# Side-chain swaps in a nanobody against a Dabb family protein

The nanobody covered a loop and two helical stretches on a Dabb family protein from *Amedibacillus dolichus*, a surface mixing charged, polar and hydrophobic side chains. All structures and outcomes described here were computed, not measured.

Target sequence: MVKHVLFVKLKDNSPASCEAVKELFLSMKEHIDFIRELQVGIDYLHSERSYDVVLELVVDSPEDLERYQSNDYHVHKVKSYIHKVRSASATVDYIY

Starting nanobody: EVQLVESGGGQVETGGSLRLSCQASGSISEDDILAWFRQRPGKEREFVATIIVMVDFRTYGSSVKGRFTISRDNAKSTVYLQMNSLKPEDTAVYYCYANRLGQESWGQGTQVTVSS

This is the structural model for those sequences.
């Protein structure tokens, strides 16, 4: 199994913007059939080190993570919007 | 700053339909998040429906999914909320909302009352 964890800071981190990003991330589960698990959270603490939204995604293999990275829905719907609205991001990808 | 003016609220019986309109000043932008929120009696303002304009992505609150439809007409700079199969629980003040890269705008609200 592979877990992809993505933290995003938003240029505009208003509650409405965070919810819009969360729902866009969650929509991938319905459009990308090899995603095993998908969880999305909005930060509540708002500390100096906090990001705004976290995505946790599980796929079967590193090959499936590569399929995810090049997936049409992910690239053209989700990634295109996230790249416009984010001010920072960080990822960890690990096998378990 | 975008100004938003709502219309179409009113009184309707359970099972009925209403269509809310929201006229925006100026053009709808690719940078916009357009939405409807509502405030039910004694409750906090809650999310109803959203469009992320850039990617034409629409979402709905769980209590309205399948019954409400958000849409827009860019030529008229107008956002709509089609409300079908209305329930008494949908009684609320409905607010149009726009966010353009952090600049938030709210309409004045329009009352929807659903009687049993």

Numbering runs sequentially along each chain, without an antibody scheme, and residues are the nanobody's unless assigned to the target. Each round modified the current lead, the best design up to that point.

## Round 1: phenylalanine in place of Met54, alanine in place of Val55

The variant scored level with the starting design, which remained the current lead. In CDR2, Phe54 lay against target Ser80, Tyr81 and Lys84, as methionine had. Ala55 kept the backbone hydrogen bond to target Lys77 but lost valine's packing, while Glu30 gained a salt bridge to target Lys84.

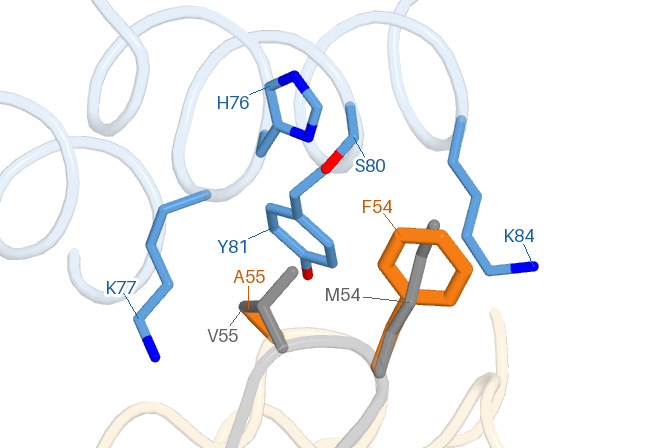
Phe54 and Ala55 near target Lys77, Tyr81 and Lys84, with old side chains gray, new ones orange and target residues blue. These views use one predicted model apiece and draw its polar contacts as dashes; a bond that most other predictions lack is treated as absent in the text.

## Round 2: alanine in place of Val55, glutamate in place of Asp56

These swaps were predicted to destabilize the complex greatly. Ala55 retained its backbone hydrogen bond but stopped packing against target Lys77, which either acid at position 56 only grazed. Such modest changes did not explain the large drop.

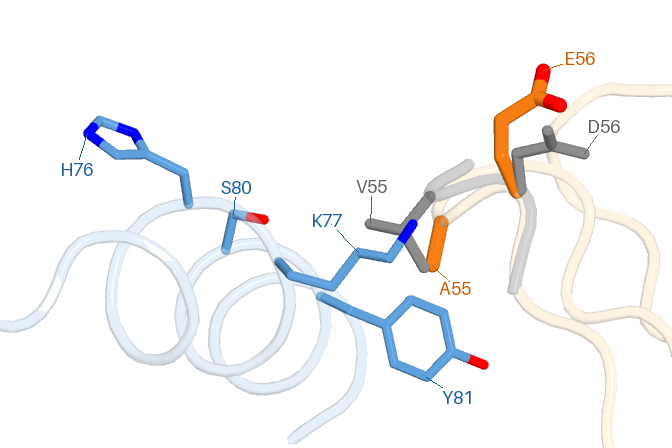
Ala55 and Glu56 beside target Lys77 and Tyr81.

## Round 3: leucine in place of Ile33, tyrosine in place of Val55, aspartate in place of Leu101, arginine in place of Glu104

This set was expected to enhance affinity and became the current lead. In CDR3, previously marginal positions formed salt bridges, Asp101 with target Lys11 and Arg104 with target Asp12. Tyr55 hydrogen-bonded to the backbone of target Lys77, and Leu33 in CDR1 added contact with target Ala16. Matching the loop's charges plausibly helped, although no swap was isolated.

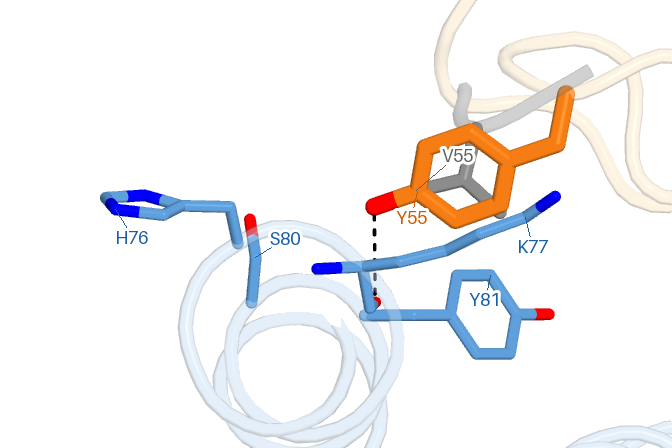
Tyrosine in place of Val55, near target Lys77 and Tyr81.

## Round 4: isoleucine in place of Leu33, phenylalanine in place of Tyr55, tryptophan in place of Tyr97, glycine in place of Asn99

The variant scored far below the current lead and could not be placed reliably. The swaps removed polar groups from Tyr55, Tyr97 and Asn99, all previously hydrogen-bonded to the target, which may have contributed.

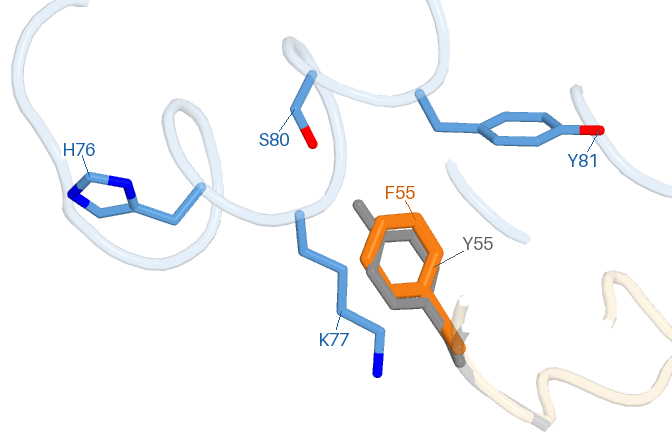
Phenylalanine in place of Tyr55, with target Lys77 and Tyr81.

## Round 5: phenylalanine in place of Met54, proline in place of Asn99, glutamate in place of Asp101

Predicted binding diminished sharply. Glu101 preserved the salt bridge to target Lys11, but Phe54 lost methionine's packing against target Lys84. Pro99, unable to donate a hydrogen bond, gave up the one to target Asp12 and may also have distorted CDR3.

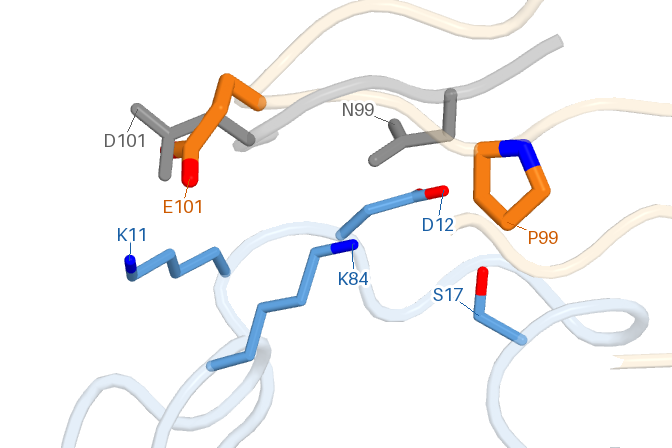
Pro99 and Glu101 near target Lys11, Asp12 and Ser17.

## Round 6: valine in place of Ile52, histidine in place of Tyr97

The pair was expected to reduce affinity severely, and no dependable model of the complex emerged. Ile52 had rested against target Ala20 and Tyr81, and Tyr97 had hydrogen-bonded to target Asp12 and Ser14. The shorter replacements perhaps could not reach these partners.

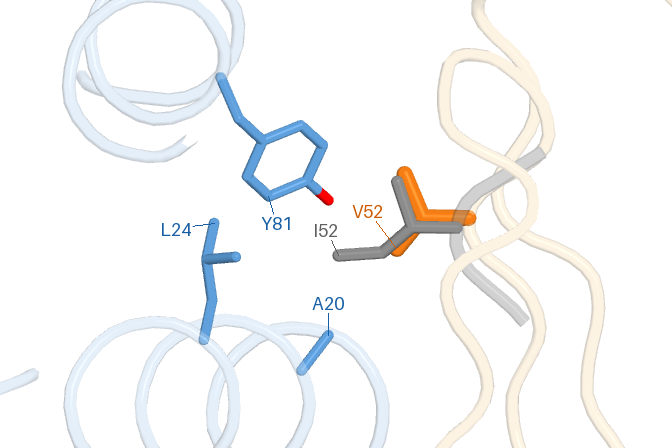
Valine in place of Ile52, with target Ala20, Leu24 and Tyr81.

## Round 7: isoleucine in place of Leu33, phenylalanine in place of Met54, tyrosine in place of Phe57

This combination scored far below the current lead, with its placement uncertain. Leu33 had contacted target Ala16 and Ser17, Met54 target Lys84, and Phe57 target Glu23, Leu24 and Ser27. Why these fairly conservative swaps cost so much remained unclear.

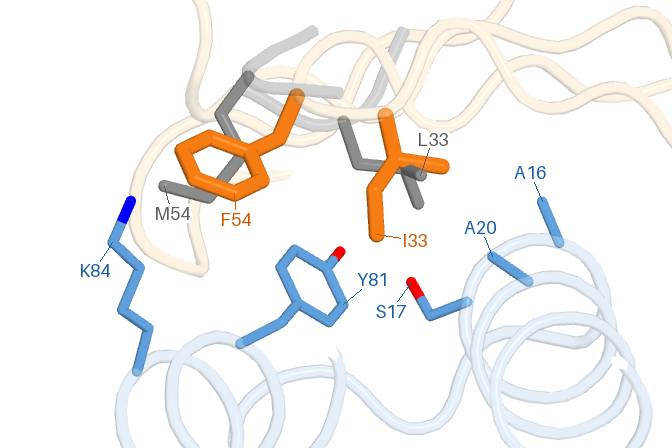
Ile33 and Phe54 with target Ala16, Ser17 and Lys84.

## Round 8: isoleucine in place of Met54, tryptophan in place of Tyr97

Together these were predicted to stabilize the complex, and both were carried forward. Trp97 traded tyrosine's hydrogen bonds for packing against target Ala16, while Ile54 only brushed target Lys84. Covering an alanine with a broad ring may have been favorable, but the contacts did not clearly explain the gain.

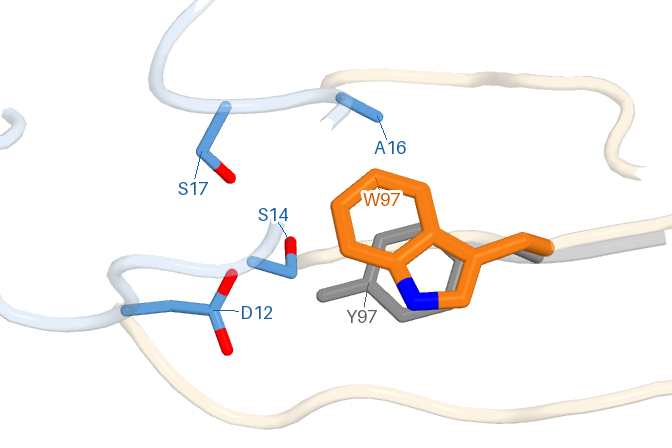
Tryptophan in place of Tyr97, near target Asp12, Ser14 and Ala16.

## Round 9: leucine in place of Arg58, tyrosine in place of Trp97, serine in place of Asn99

The variant scored above the current lead and replaced it. Tyr97 recovered its hydrogen bonds to target Asp12 and Ser14, and the smaller Ser99 kept asparagine's bond to target Asp12. Neither residue at position 58 contacted the target consistently. The hydroxyls may have suited this polar loop, though an indirect effect of Leu58 was also possible.

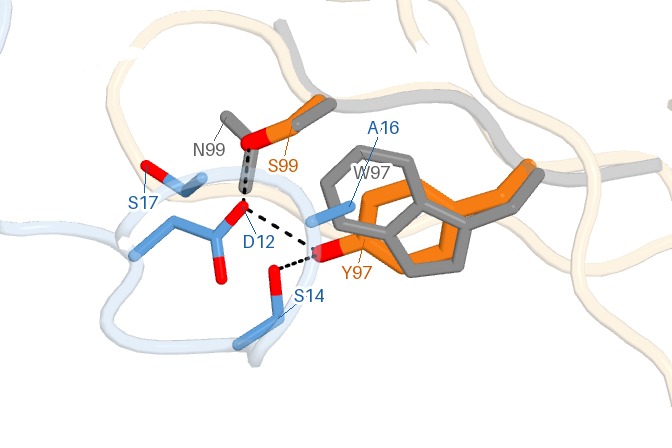
Tyr97 and Ser99 beside target Asp12 and Ser14.

## Round 10: valine in place of Tyr55, arginine in place of Gln103, glutamate in place of Arg104

A large reduction in affinity was expected. Glu104 put a negative charge beside target Asp12, probably turning arginine's salt bridge into repulsion, and Arg103 found no lasting partner. Val55 lacked tyrosine's hydrogen bond to the backbone of target His76.

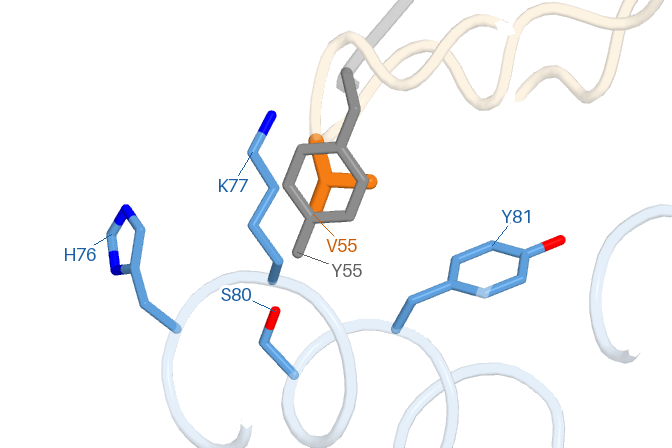
Valine in place of Tyr55, near target His76, Lys77 and Tyr81.

## Round 11: isoleucine in place of Phe57, valine in place of Thr59

These CDR2 swaps were predicted to diminish binding. Ile57 contacted target Ala20 and Tyr81, leaving the patch of target Glu23, Leu24 and Ser27 that phenylalanine had covered. Val59 kept threonine's contacts with target Glu19 and Glu23, so the missing ring seemed the likelier cause.

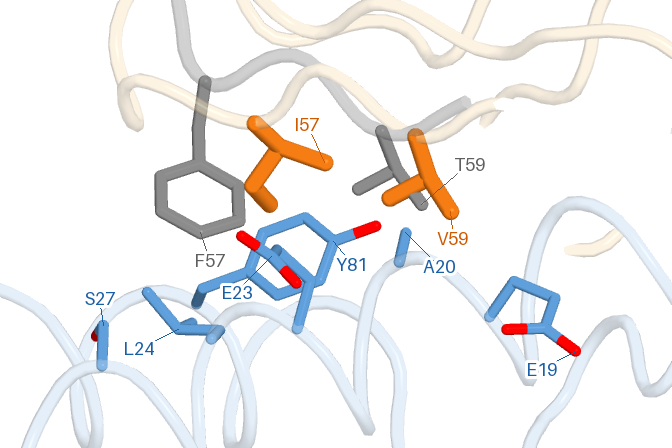
Ile57 and Val59 near target Glu19, Ala20, Glu23 and Leu24.

## Round 12: valine in place of Thr50, glutamine in place of Tyr97, glutamine in place of Asp101

The design scored below the current lead. Gln97 hydrogen-bonded to target Ser14 but not target Asp12, and neutral Gln101 lost the salt bridge to target Lys11. Added packing between Val50 and target Ala20 apparently did not compensate.

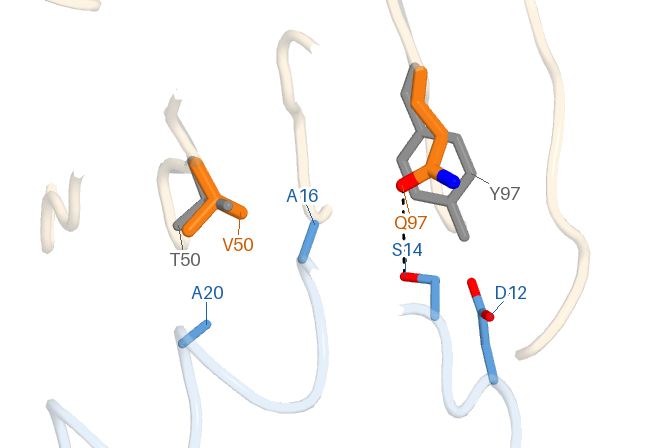
Val50 and Gln97 with target Asp12, Ser14, Ala16 and Ala20.

## Round 13: leucine in place of Ile54, valine in place of Tyr55, asparagine in place of Ser99, glutamate in place of Arg104

Strong destabilization of the complex was predicted. Leu54 gained packing against target Tyr81 and Lys84, and Asn99 added a hydrogen bond to target Ser14. As in round 10, however, Val55 and Glu104 forfeited the links to target His76 and Asp12, suggesting that those mattered more.

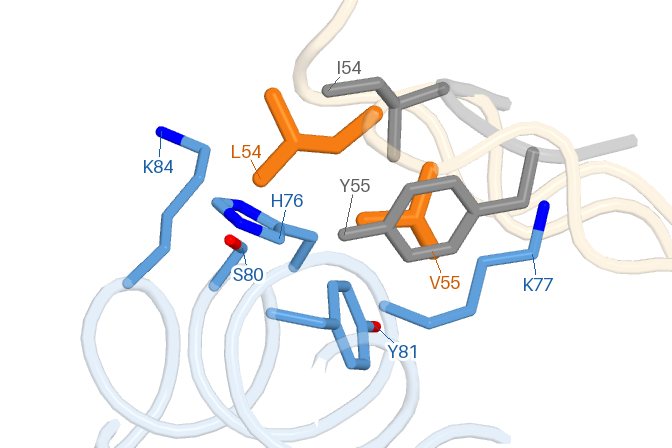
Leu54 and Val55 near target Lys77, Tyr81 and Lys84.

## Round 14: isoleucine in place of Asp31, aspartate in place of Leu33, arginine in place of Tyr55, tyrosine in place of Asp101

These swaps were expected to reduce affinity greatly and gave no trustworthy binding geometry. They removed the acids paired with target Lys84 and Lys11. They also introduced charges where Leu33 had met target Ala16 and Tyr55 had met target Lys77, both plausibly poor matches.

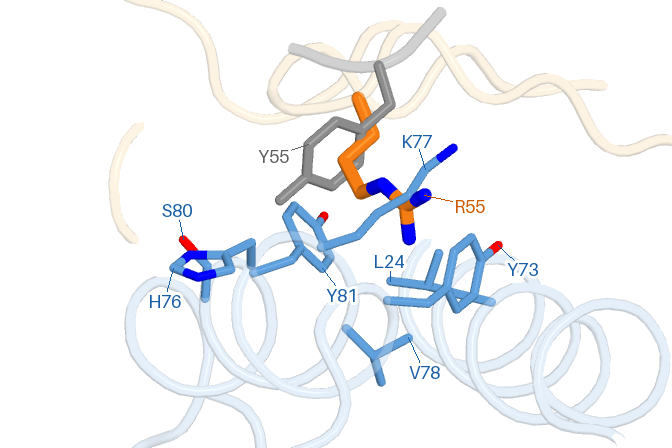
Arginine in place of Tyr55, overlaid on the earlier design's pose near target His76, Lys77 and Tyr81.

## Round 15: asparagine in place of Tyr97, aspartate in place of Gly102

The variant scored far below the current lead, and its position on the target was unresolved. Asparagine probably lacked tyrosine's reach toward target Asp12 and Ser14. Gly102 had skirted target Lys11 and Asp12, where an added acid might have caused crowding or repulsion.

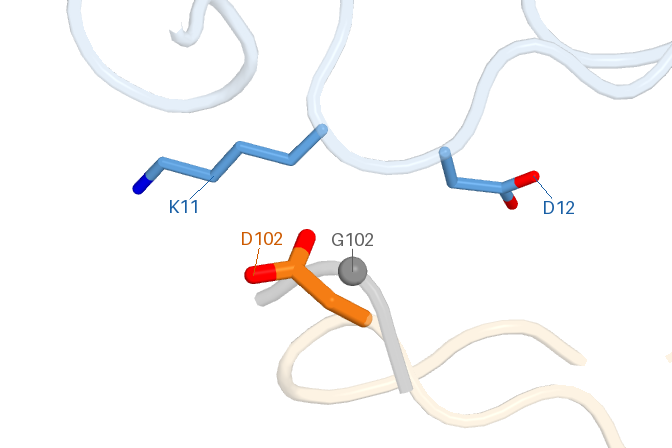
Aspartate in place of Gly102, with target Lys11 and Asp12.

## Round 16: glutamate in place of Tyr55, tryptophan in place of Phe57, asparagine in place of Tyr97

Binding was predicted to diminish steeply, and the new contacts could not be assigned. Aromatic residues serving both target helices and the loop changed together, so no single swap could be blamed.

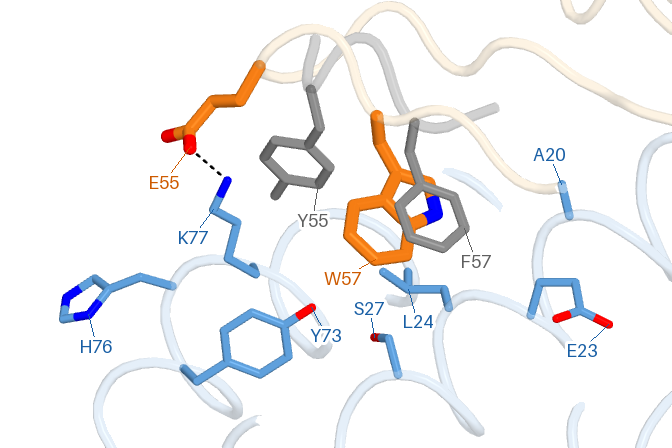
Glu55 and Trp57 with target Glu23, Leu24, His76 and Lys77.

## Round 17: threonine in place of Asp31, proline in place of Thr50

The pair was predicted to destabilize the complex substantially. Thr31 touched target Tyr81 and Lys84 but could not keep aspartate's salt bridge, and Pro50 lost contact with target Ala16. Tyr55 also lost its hydrogen bonds to the target backbone, possibly because proline shifted CDR2.

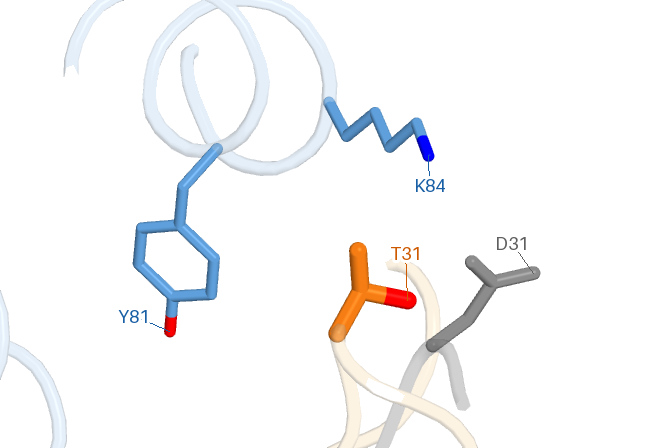
Threonine in place of Asp31, beside target Tyr81 and Lys84.

## Round 18: proline in place of Ala35, leucine in place of Ile52, histidine in place of Phe57, threonine in place of Asp101

This design scored far below the current lead, without a credible docked arrangement. Ile52 and Phe57 had covered target Leu24, and Asp101 had paired with target Lys11. Altered packing, the lost charge or backbone strain from Pro35 could each have contributed.

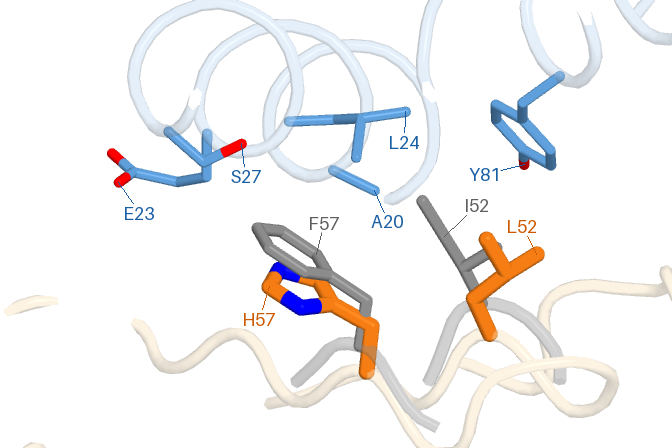
Leu52 and His57, overlaid on the earlier design's pose near target Ala20, Leu24 and Tyr81.

## Round 19: glutamate in place of Tyr55, histidine in place of Ser99

Expected affinity was much reduced, and the interface could not be modelled with confidence. Glutamate lacked the ring that had lain against target Lys77 and Tyr81, while histidine may have been too bulky for serine's place beside target Asp12.

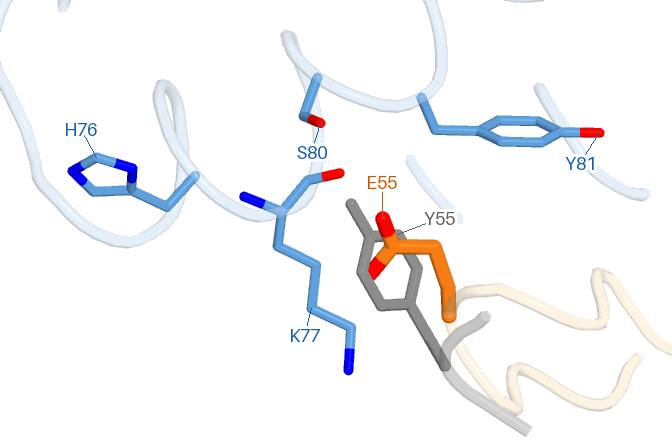
Glutamate in place of Tyr55, with target Lys77 and Tyr81.

## The final design and the target's preferences

The best design came from round 9 and scored far above the start, with a confidently predicted interface. It carried Leu33, Ile54, Tyr55, Leu58, Ser99, Asp101 and Arg104 as its changes.

Final nanobody: EVQLVESGGGQVETGGSLRLSCQASGSISEDDLLAWFRQRPGKEREFVATIIVIYDFLTYGSSVKGRFTISRDNAKSTVYLQMNSLKPEDTAVYYCYASRDGQRSWGQGTQVTVSS

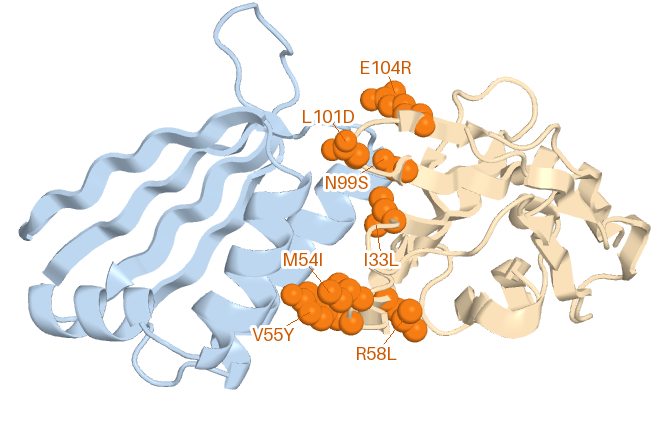
The final complex, with the target pale blue, the nanobody pale orange and side chains differing from the start as orange spheres.

At the target loop, the predictions favored complementary charges and hydrogen bond donors: Asp101 for target Lys11, and Arg104, Tyr97 and a small polar residue at 99 for target Asp12. Tryptophan also served at 97 in one lead.

On the helices, they favored mostly hydrophobic cover: Leu33 and framework Phe37 and Phe47 around target Ala16, Ile52 and Phe57 around target Leu24, and Tyr55 against target Lys77 and Tyr81, with hydrogen bonds to the nearby backbone. Asp31 supplied an acid for target Lys84.

The predictions disfavored designs with an acid at 104, no acid at 31 or 101, prolines in the binding loops, or non-aromatic residues at 55, 57 or 97. Because every round combined swaps, these preferences remained inferences.